Reading substitutions in a nanobody against a DUF4145 protein

Target, a DUF4145 domain-containing protein from Pirellulales: MVTNATRYFWQKAVTCNARQMLHLAEASLERGSTIEAGCRLREAVRVWLEAECQYGQCAPKSCGKRSTRPSPRTLAFALRNAGHCSREKVDDIIDILRIGNDAAHLVAVRPELVLAAISLLHAYLDRSPYLIESTKGGRS

Starting nanobody: QVQLQESGGGLVQPGGSLRLSCAASGTILESHVTGWYRQAPGKERELVASIFSSGTTFYAESVEGRFTISRDNVKNTLYLQMNSLKPEDTAMYYCRDETTDSWGQGTQVTVSS

Structure prediction before any mutation:
Amino acid sequence: MVTNATRYFWQKAVTCNARQMLHLAEASLERGSTIEAGCRLREAVRVWLEAECQYGQCAPKSCGKRSTRPSPRTLAFALRNAGHCSREKVDDIIDILRIGNDAAHLVAVRPELVLAAISLLHAYLDRSPYLIESTKGGRS
Amino acid sequence: QVQLQESGGGLVQPGGSLRLSCAASGTILESHVTGWYRQAPGKERELVASIFSSGTTFYAESVEGRFTISRDNVKNTLYLQMNSLKPEDTAMYYCRDETTDSWGQGTQVTVSS
């Protein structure tokens, strides 16, 4: 049985992975690989939203398919339906996913636009709450 | 079918201001990723500013603090307010709707020292 404190620690570690993926995406753009940057951007969004849904206890169940990971779009709407994600945030997530997907699938997309999408996701990650208030005062 | 029409370019002295407009038809900009690009002679076209569906904005470092992108959803028009213009800002400026992959024809901005 996983405690709330243990779940918080795992979700924080997964969110740190999303930040690392974004730094790798930026490095990929500097090397001229917009394709790699797009792939890393998409996975960063997925990892982040999975952590947010698990932390918010609103992770969606697979609809009609066993063992299938929910899409990032499905995760965003689950957060929206649970009151954890505004309509504006969902719209931005969809924009980021489209840009990342286009870059990863060799659709013509400017590297600068991929960078803008990465910057927007950084801003959302910086605003994500990871602290659990407790009488013991622990965090990390 | 989608048409983007830029206006507002011209000749201006360093330190001056211009406001570019991009009127759209055949599409609705409100929920689209849209932006401004510029191309100086002999250089590649570069992103200047973007506005995402939520209204969140992004600016190239070279224009941060001097340029402001905005969108008027009633007029279906994208704007770029350019203040404190420098000779380095001289370029053809293009409006783009990233969602429909549509470009305007461009408007020339010339900052003469």

The site is mostly helical. It includes the target's acidic Glu88, Asp91, Asp92 and Asp95, the nearby Arg98, a nonpolar patch of Ile99, Leu113, Leu115, Ala116 and Leu120, and Arg110 in a loop. The nanobody meets it with its three binding loops, CDR1 to CDR3, and part of its framework. Numbering is sequential along each chain, with no antibody scheme. All structures and binding effects here are computed, not measured. Each step starts from the best design so far and is compared with it.

What does Thr99→Gly do in the nanobody's CDR3?

Prediction: The design is predicted to bind better, and Gly99 is kept. Both residues only graze the target's Arg98, so the changes lie elsewhere. The binder's Val33 gains a backbone hydrogen bond to the target's Asp95, and its Ser53 trades hydrogen bonds with Asp95 for a backbone bond to Asp92. Flexible glycine may let the loops settle differently, although this also brings the binder's Glu30 near the target's like-charged Glu88.

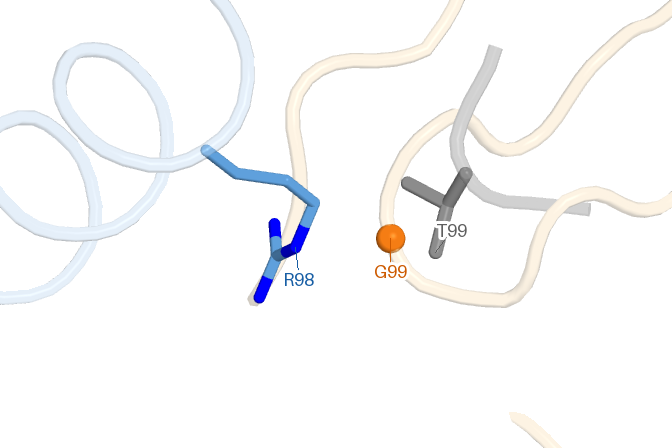
Thr99→Gly beside the target's Arg98, with the old side chain gray, the new one orange and target residues blue. The close-ups each come from a single predicted structure, whose polar contacts are dashed; the discussion ignores those that don't recur across predictions.

How does Ser54→Tyr in CDR2 fare?

Prediction: It is predicted to bind far worse. Ser54 hydrogen-bonds to the target's Asp92 through both backbone and side chain, whereas the tyrosine variant cannot be placed reliably on the target. A large ring probably cannot reproduce serine's close approach.

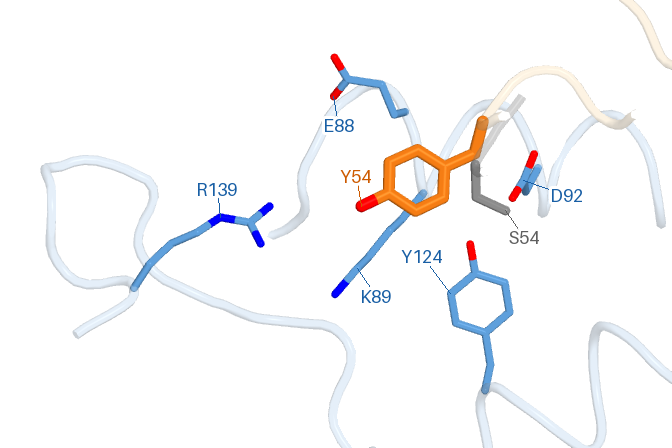
Ser54→Tyr with the target's Glu88, Lys89, Asp92 and Tyr124.

What about Ser54→Thr?

Prediction: Modelled binding is far worse here too. Threonine retains the hydrogen bonds to the target's Asp92 and adds packing against Glu88, Lys89 and Asp92, so the contacts do not explain the loss. Its extra methyl group may be awkward in these charged surroundings.

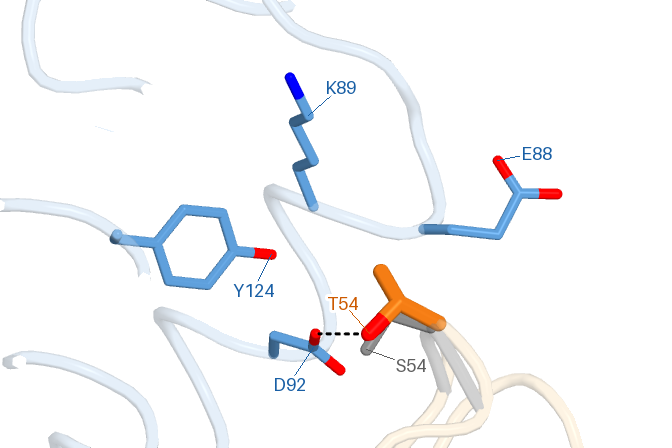
Ser54→Thr with the target's Glu88, Lys89, Asp92 and Tyr124.

What follows from Thr56→Gln/Glu98→Asp, in CDR2 and CDR3?

Prediction: The pair is predicted to bind better, and both substitutions carry forward. Gln56 rests against the target's Leu120, as threonine did. Where Glu98 lay against the target's Leu113, the shorter Asp98 makes a backbone hydrogen bond with the target's Arg98. The binder's Phe52 loses touch with the target's Ile99. An acid plausibly suits arginine better than leucine as a neighbor, but neither substitution can be credited alone.

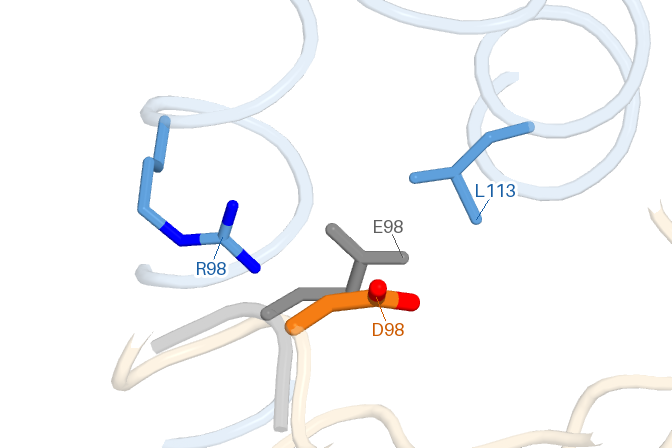
Glu98→Asp with the target's Arg98 and Leu113.

What is the effect of Val33→Phe in CDR1?

Prediction: The variant is expected to bind far worse. Val33 nestles against the target's Asp95 and hydrogen-bonds to it through the backbone. With phenylalanine no dependable complex emerges, perhaps because the ring holds that backbone away from the helix.

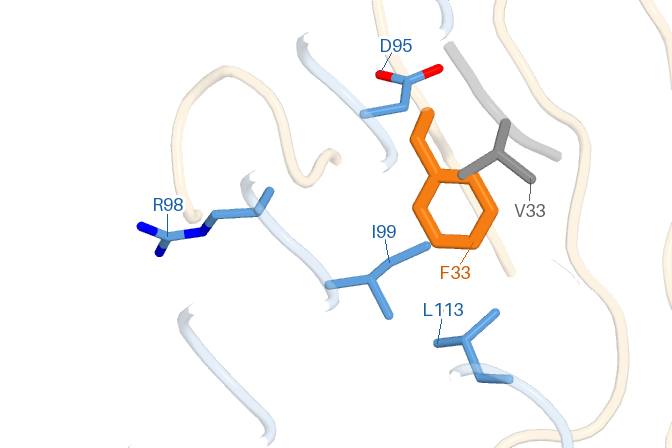
Val33→Phe with the target's Asp95, Arg98, Ile99 and Leu113.

How does CDR2 respond to Ser53→Arg/Ser54→Val?

Prediction: Computed binding is far worse. Both serines hydrogen-bond to the target's Asp92, and the variant's position on the target is uncertain. Arginine might complement the acidic surface, but it is long, and valine lacks a hydroxyl. Either could be responsible.

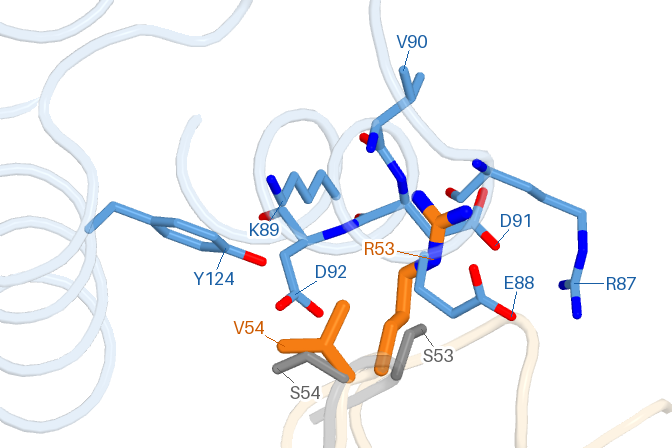
Ser53→Arg/Ser54→Val laid onto the earlier design's pose, near the target's Glu88, Asp91 and Asp92.

And to Ser53→Gly/Ser54→Arg?

Prediction: This pair is also predicted to bind far worse, with no trustworthy arrangement to replace the serines' bonds to the target's Asp92. Glycine may loosen the loop, or arginine may crowd it. In neither pairing is a positive charge enough to make up for replacing the serines.

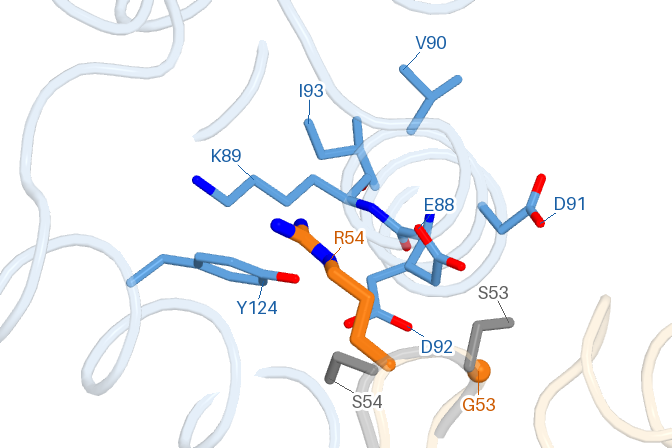
Ser53→Gly/Ser54→Arg laid onto the earlier design's pose, near the target's Glu88, Asp91 and Asp92.

What happens with Phe58→Tyr in CDR2?

Prediction: The design is predicted to bind worse. Phe58 lies across the target's Glu112, Leu115 and Ala116, while tyrosine keeps only Ala116. The binder's Asp98 also loses its backbone bond to the target's Arg98. The added hydroxyl may shift the ring off a largely nonpolar resting place.

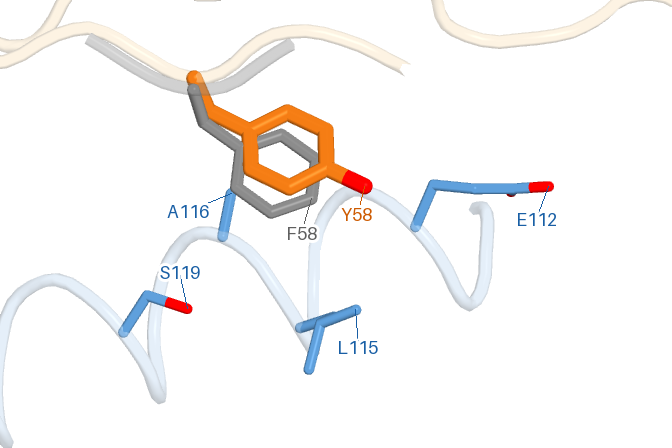
Phe58→Tyr with the target's Glu112, Leu115, Ala116 and Ser119.

How does the same exchange play out elsewhere in CDR2, as Phe52→Tyr?

Prediction: It is expected to bind far worse. Phe52 sits against the target's Ala116 and Leu120, and the tyrosine variant finds no convincing fit. This nonpolar spot may offer a hydroxyl neither room nor a partner.

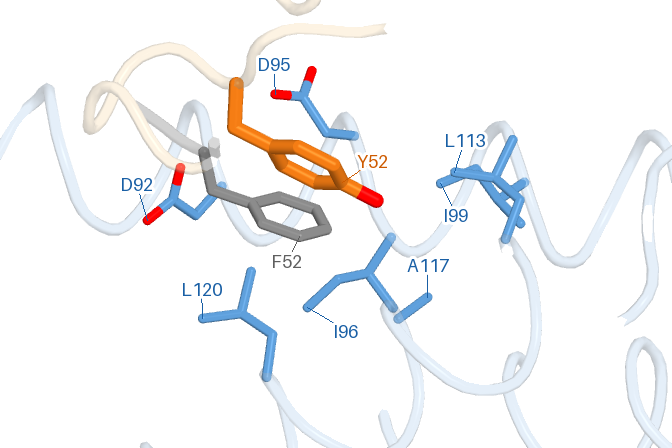
Phe52→Tyr with the target's Asp95, Ile99, Ala117 and Leu120.

What does Phe52→Asp do?

Prediction: Far worse binding is predicted, and the complex is poorly defined. Aspartate removes the ring that covers the target's Ala116 and Leu120. It also puts a negative charge near an already acidic helix, which is likely to be costly.

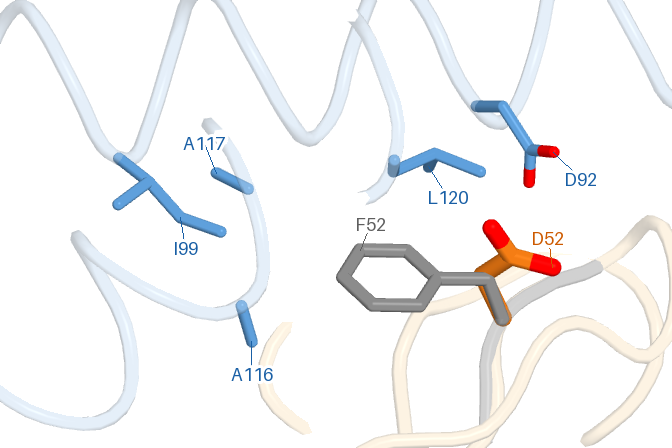
Phe52→Asp laid onto the earlier design's pose, with the target's Asp92, Ile99, Ala116 and Leu120.

What about Phe52→Ala?

Prediction: Alanine, too, is predicted to bind far worse, with no reliable placement. It is nonpolar but probably too short to reach the target's Ala116 and Leu120 as the ring does. Size appears to matter here as well as polarity.

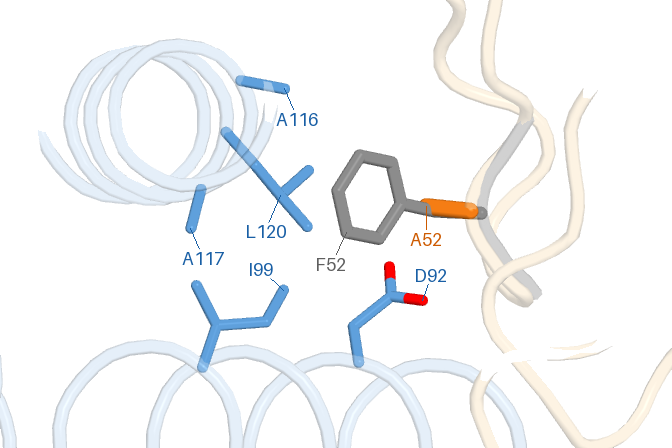
Phe52→Ala laid onto the earlier design's pose, with the target's Ile99, Ala116, Ala117 and Leu120.

Back in CDR1, how does Val33→Tyr fare?

Prediction: Modelled binding is far worse. Valine's close contact and backbone bond with the target's Asp95 give way to an unresolved complex. Tyrosine could in principle hydrogen-bond to an aspartate, but it fares like phenylalanine, which points to bulk as the shared problem.

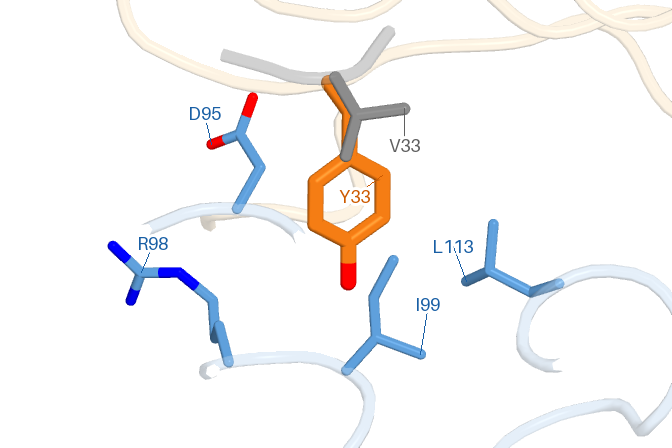
Val33→Tyr with the target's Asp95, Arg98, Ile99 and Leu113.

What comes of His32→Tyr/Val33→Phe?

Prediction: The combination is predicted to bind far worse and cannot be positioned with confidence. His32 only brushes the target's Asp95, while Val33 fits closely against it. Since Val33→Phe alone has a similar effect, this shows only that Tyr32 does not rescue it.

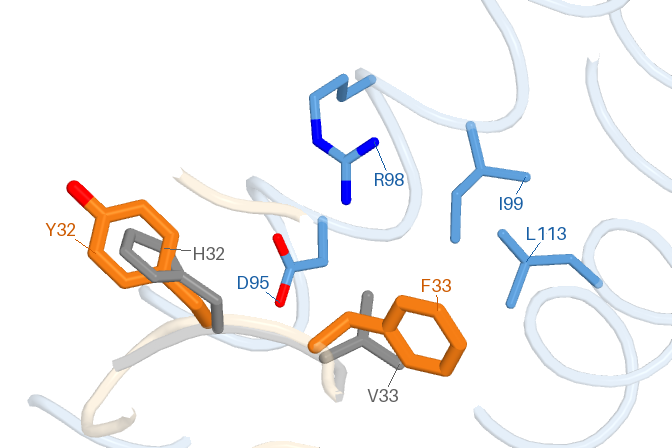
His32→Tyr/Val33→Phe laid onto the earlier design's pose, with the target's Asp95, Arg98 and Ile99.

What is the effect of Asp98→Val in CDR3?

Prediction: The variant is expected to bind far worse. The binder's Asp98 makes a backbone hydrogen bond with the target's Arg98, and with valine no credible binding geometry appears. Losing the negative charge beside that arginine may be the cause, or valine's branched shape may disturb the loop.

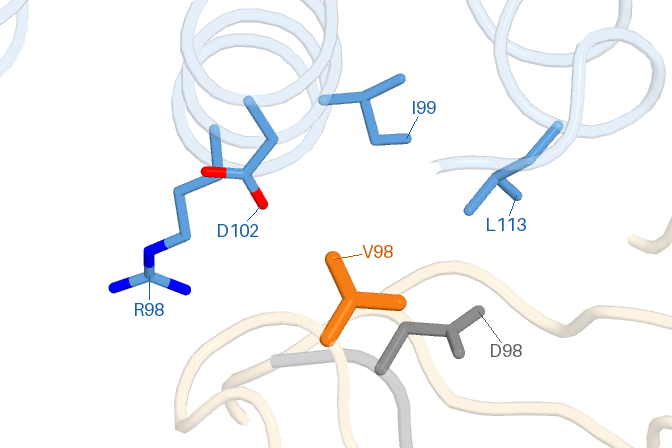
Asp98→Val with the target's Arg98, Ile99, Asp102 and Leu113.

How does Phe52→Thr in CDR2 compare?

Prediction: Computed binding is far worse, and the nanobody's placement is again uncertain. Small, partly polar threonine is unlikely to cover the target's Ala116 and Leu120. Together, the substitutions here suggest a need for a large, wholly nonpolar side chain.

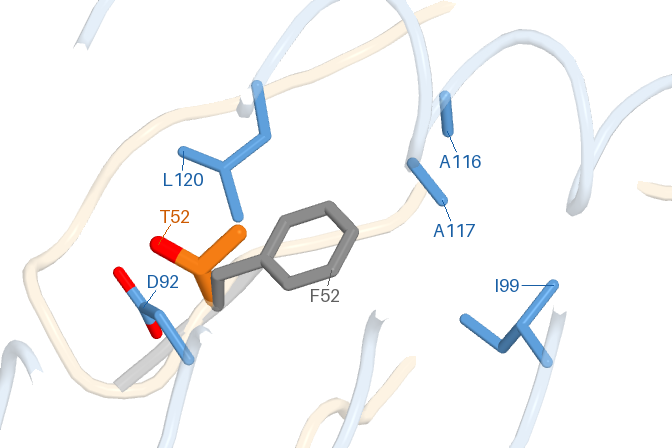
Phe52→Thr laid onto the earlier design's pose, with the target's Ile99, Ala116, Ala117 and Leu120.

What does Gly99→Tyr do in CDR3?

Prediction: It is predicted to bind far worse. Glycine hardly meets the target's Arg98, whereas tyrosine leans on it and adds a backbone hydrogen bond. The binder's Phe52 also regains the target's Ile99, and its Glu30 moves away from Glu88. However, the binder's Val33 loses its backbone bond to Asp95, and its Ser53 switches from Asp92 back to Asp95. That reverses the shift seen with Thr99→Gly, suggesting that the seating of the other loops outweighs added local contact.

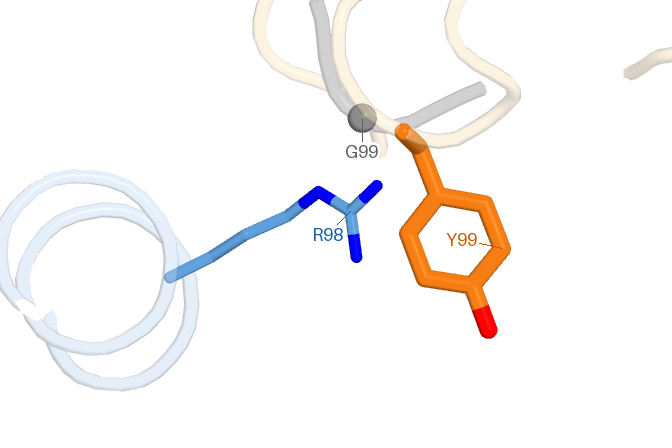
Gly99→Tyr with the target's Arg98.

What happens with Ser54→Asn in CDR2?

Prediction: Far worse binding is predicted. Asparagine can form hydrogen bonds, yet the variant yields no dependable complex in place of serine's pairing with the target's Asp92. Every replacement tried here is larger than serine, so tight space is a plausible common cause.

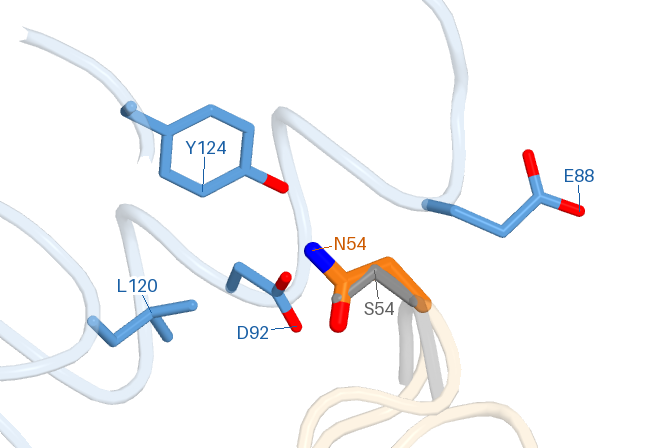
Ser54→Asn with the target's Glu88, Asp92, Leu120 and Tyr124.

How does Gln56→Phe in CDR2 fare?

Prediction: The design is predicted to bind better, and Phe56 is kept. Glutamine rests on the target's Leu120, while the ring spreads over Ser119, Leu120 and Ala123. The binder's Phe52 regains the target's Ile99, although its Asp98 loses the backbone bond to the target's Arg98. A broad nonpolar side chain seems to suit this stretch of helix by covering more of it.

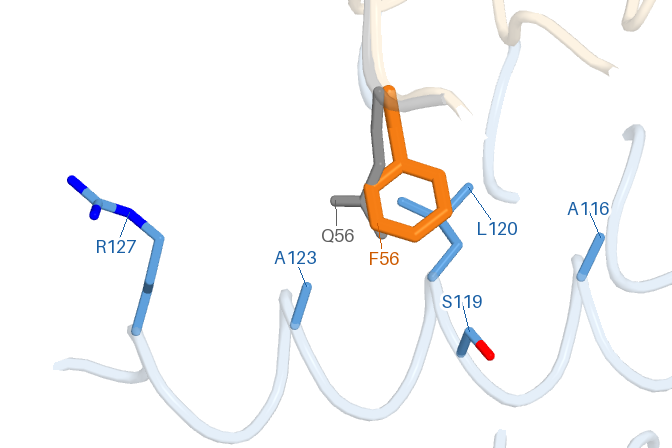
Gln56→Phe with the target's Ala116, Ser119, Leu120 and Ala123.

The best design overall carries Thr56→Phe/Glu98→Asp/Thr99→Gly. It is predicted to bind far better than the starting nanobody, and its interface is modelled with confidence.

Final nanobody: QVQLQESGGGLVQPGGSLRLSCAASGTILESHVTGWYRQAPGKERELVASIFSSGFTFYAESVEGRFTISRDNVKNTLYLQMNSLKPEDTAMYYCRDDGTDSWGQGTQVTVSS

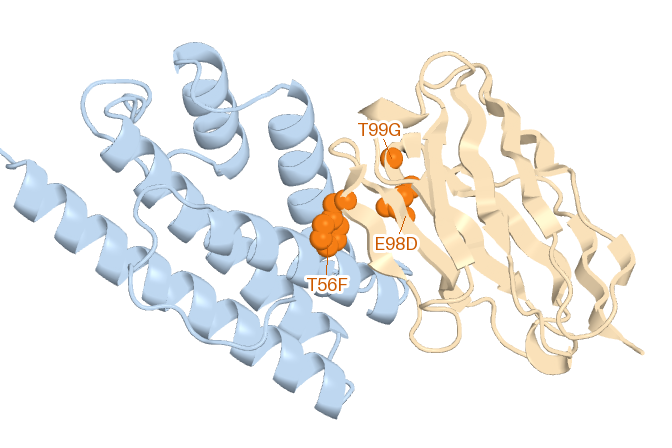
The whole final complex, with the target pale blue, the binder pale orange and side chains that differ from the start as orange spheres.

For this target, the predictions favor a row of nonpolar rings in CDR2. Phe52 covers the target's Asp95, Ile99, Ala116 and Leu120, Phe56 covers Ser119, Leu120 and Ala123, and Phe58 covers Leu115, Ala116 and Ser119. They disfavor adding a hydroxyl to the ring at 52 or 58, and small or charged residues at 52.

Against the acidic helix, the predictions favor compact side chains that let the backbone come close: the binder's Val33 at the target's Asp95, and Ser53 and Ser54 at Asp92. Rings at 33 and anything larger than serine at 54 are best avoided. The case for Ser53 is less certain, since it changes only alongside Ser54.

In CDR3, they favor aspartate over valine at 98, where it forms a salt bridge with the target's Arg98 in the final model, and glycine over threonine or tyrosine at 99. The framework adds Tyr37 and a Glu44 salt bridge at the target's Arg110, and Leu47 against Glu112 and Leu113, though these positions are untested. Overall, the predictions favor added bulk at 56, over the nonpolar patch, and a small, close fit along the charged side of the site.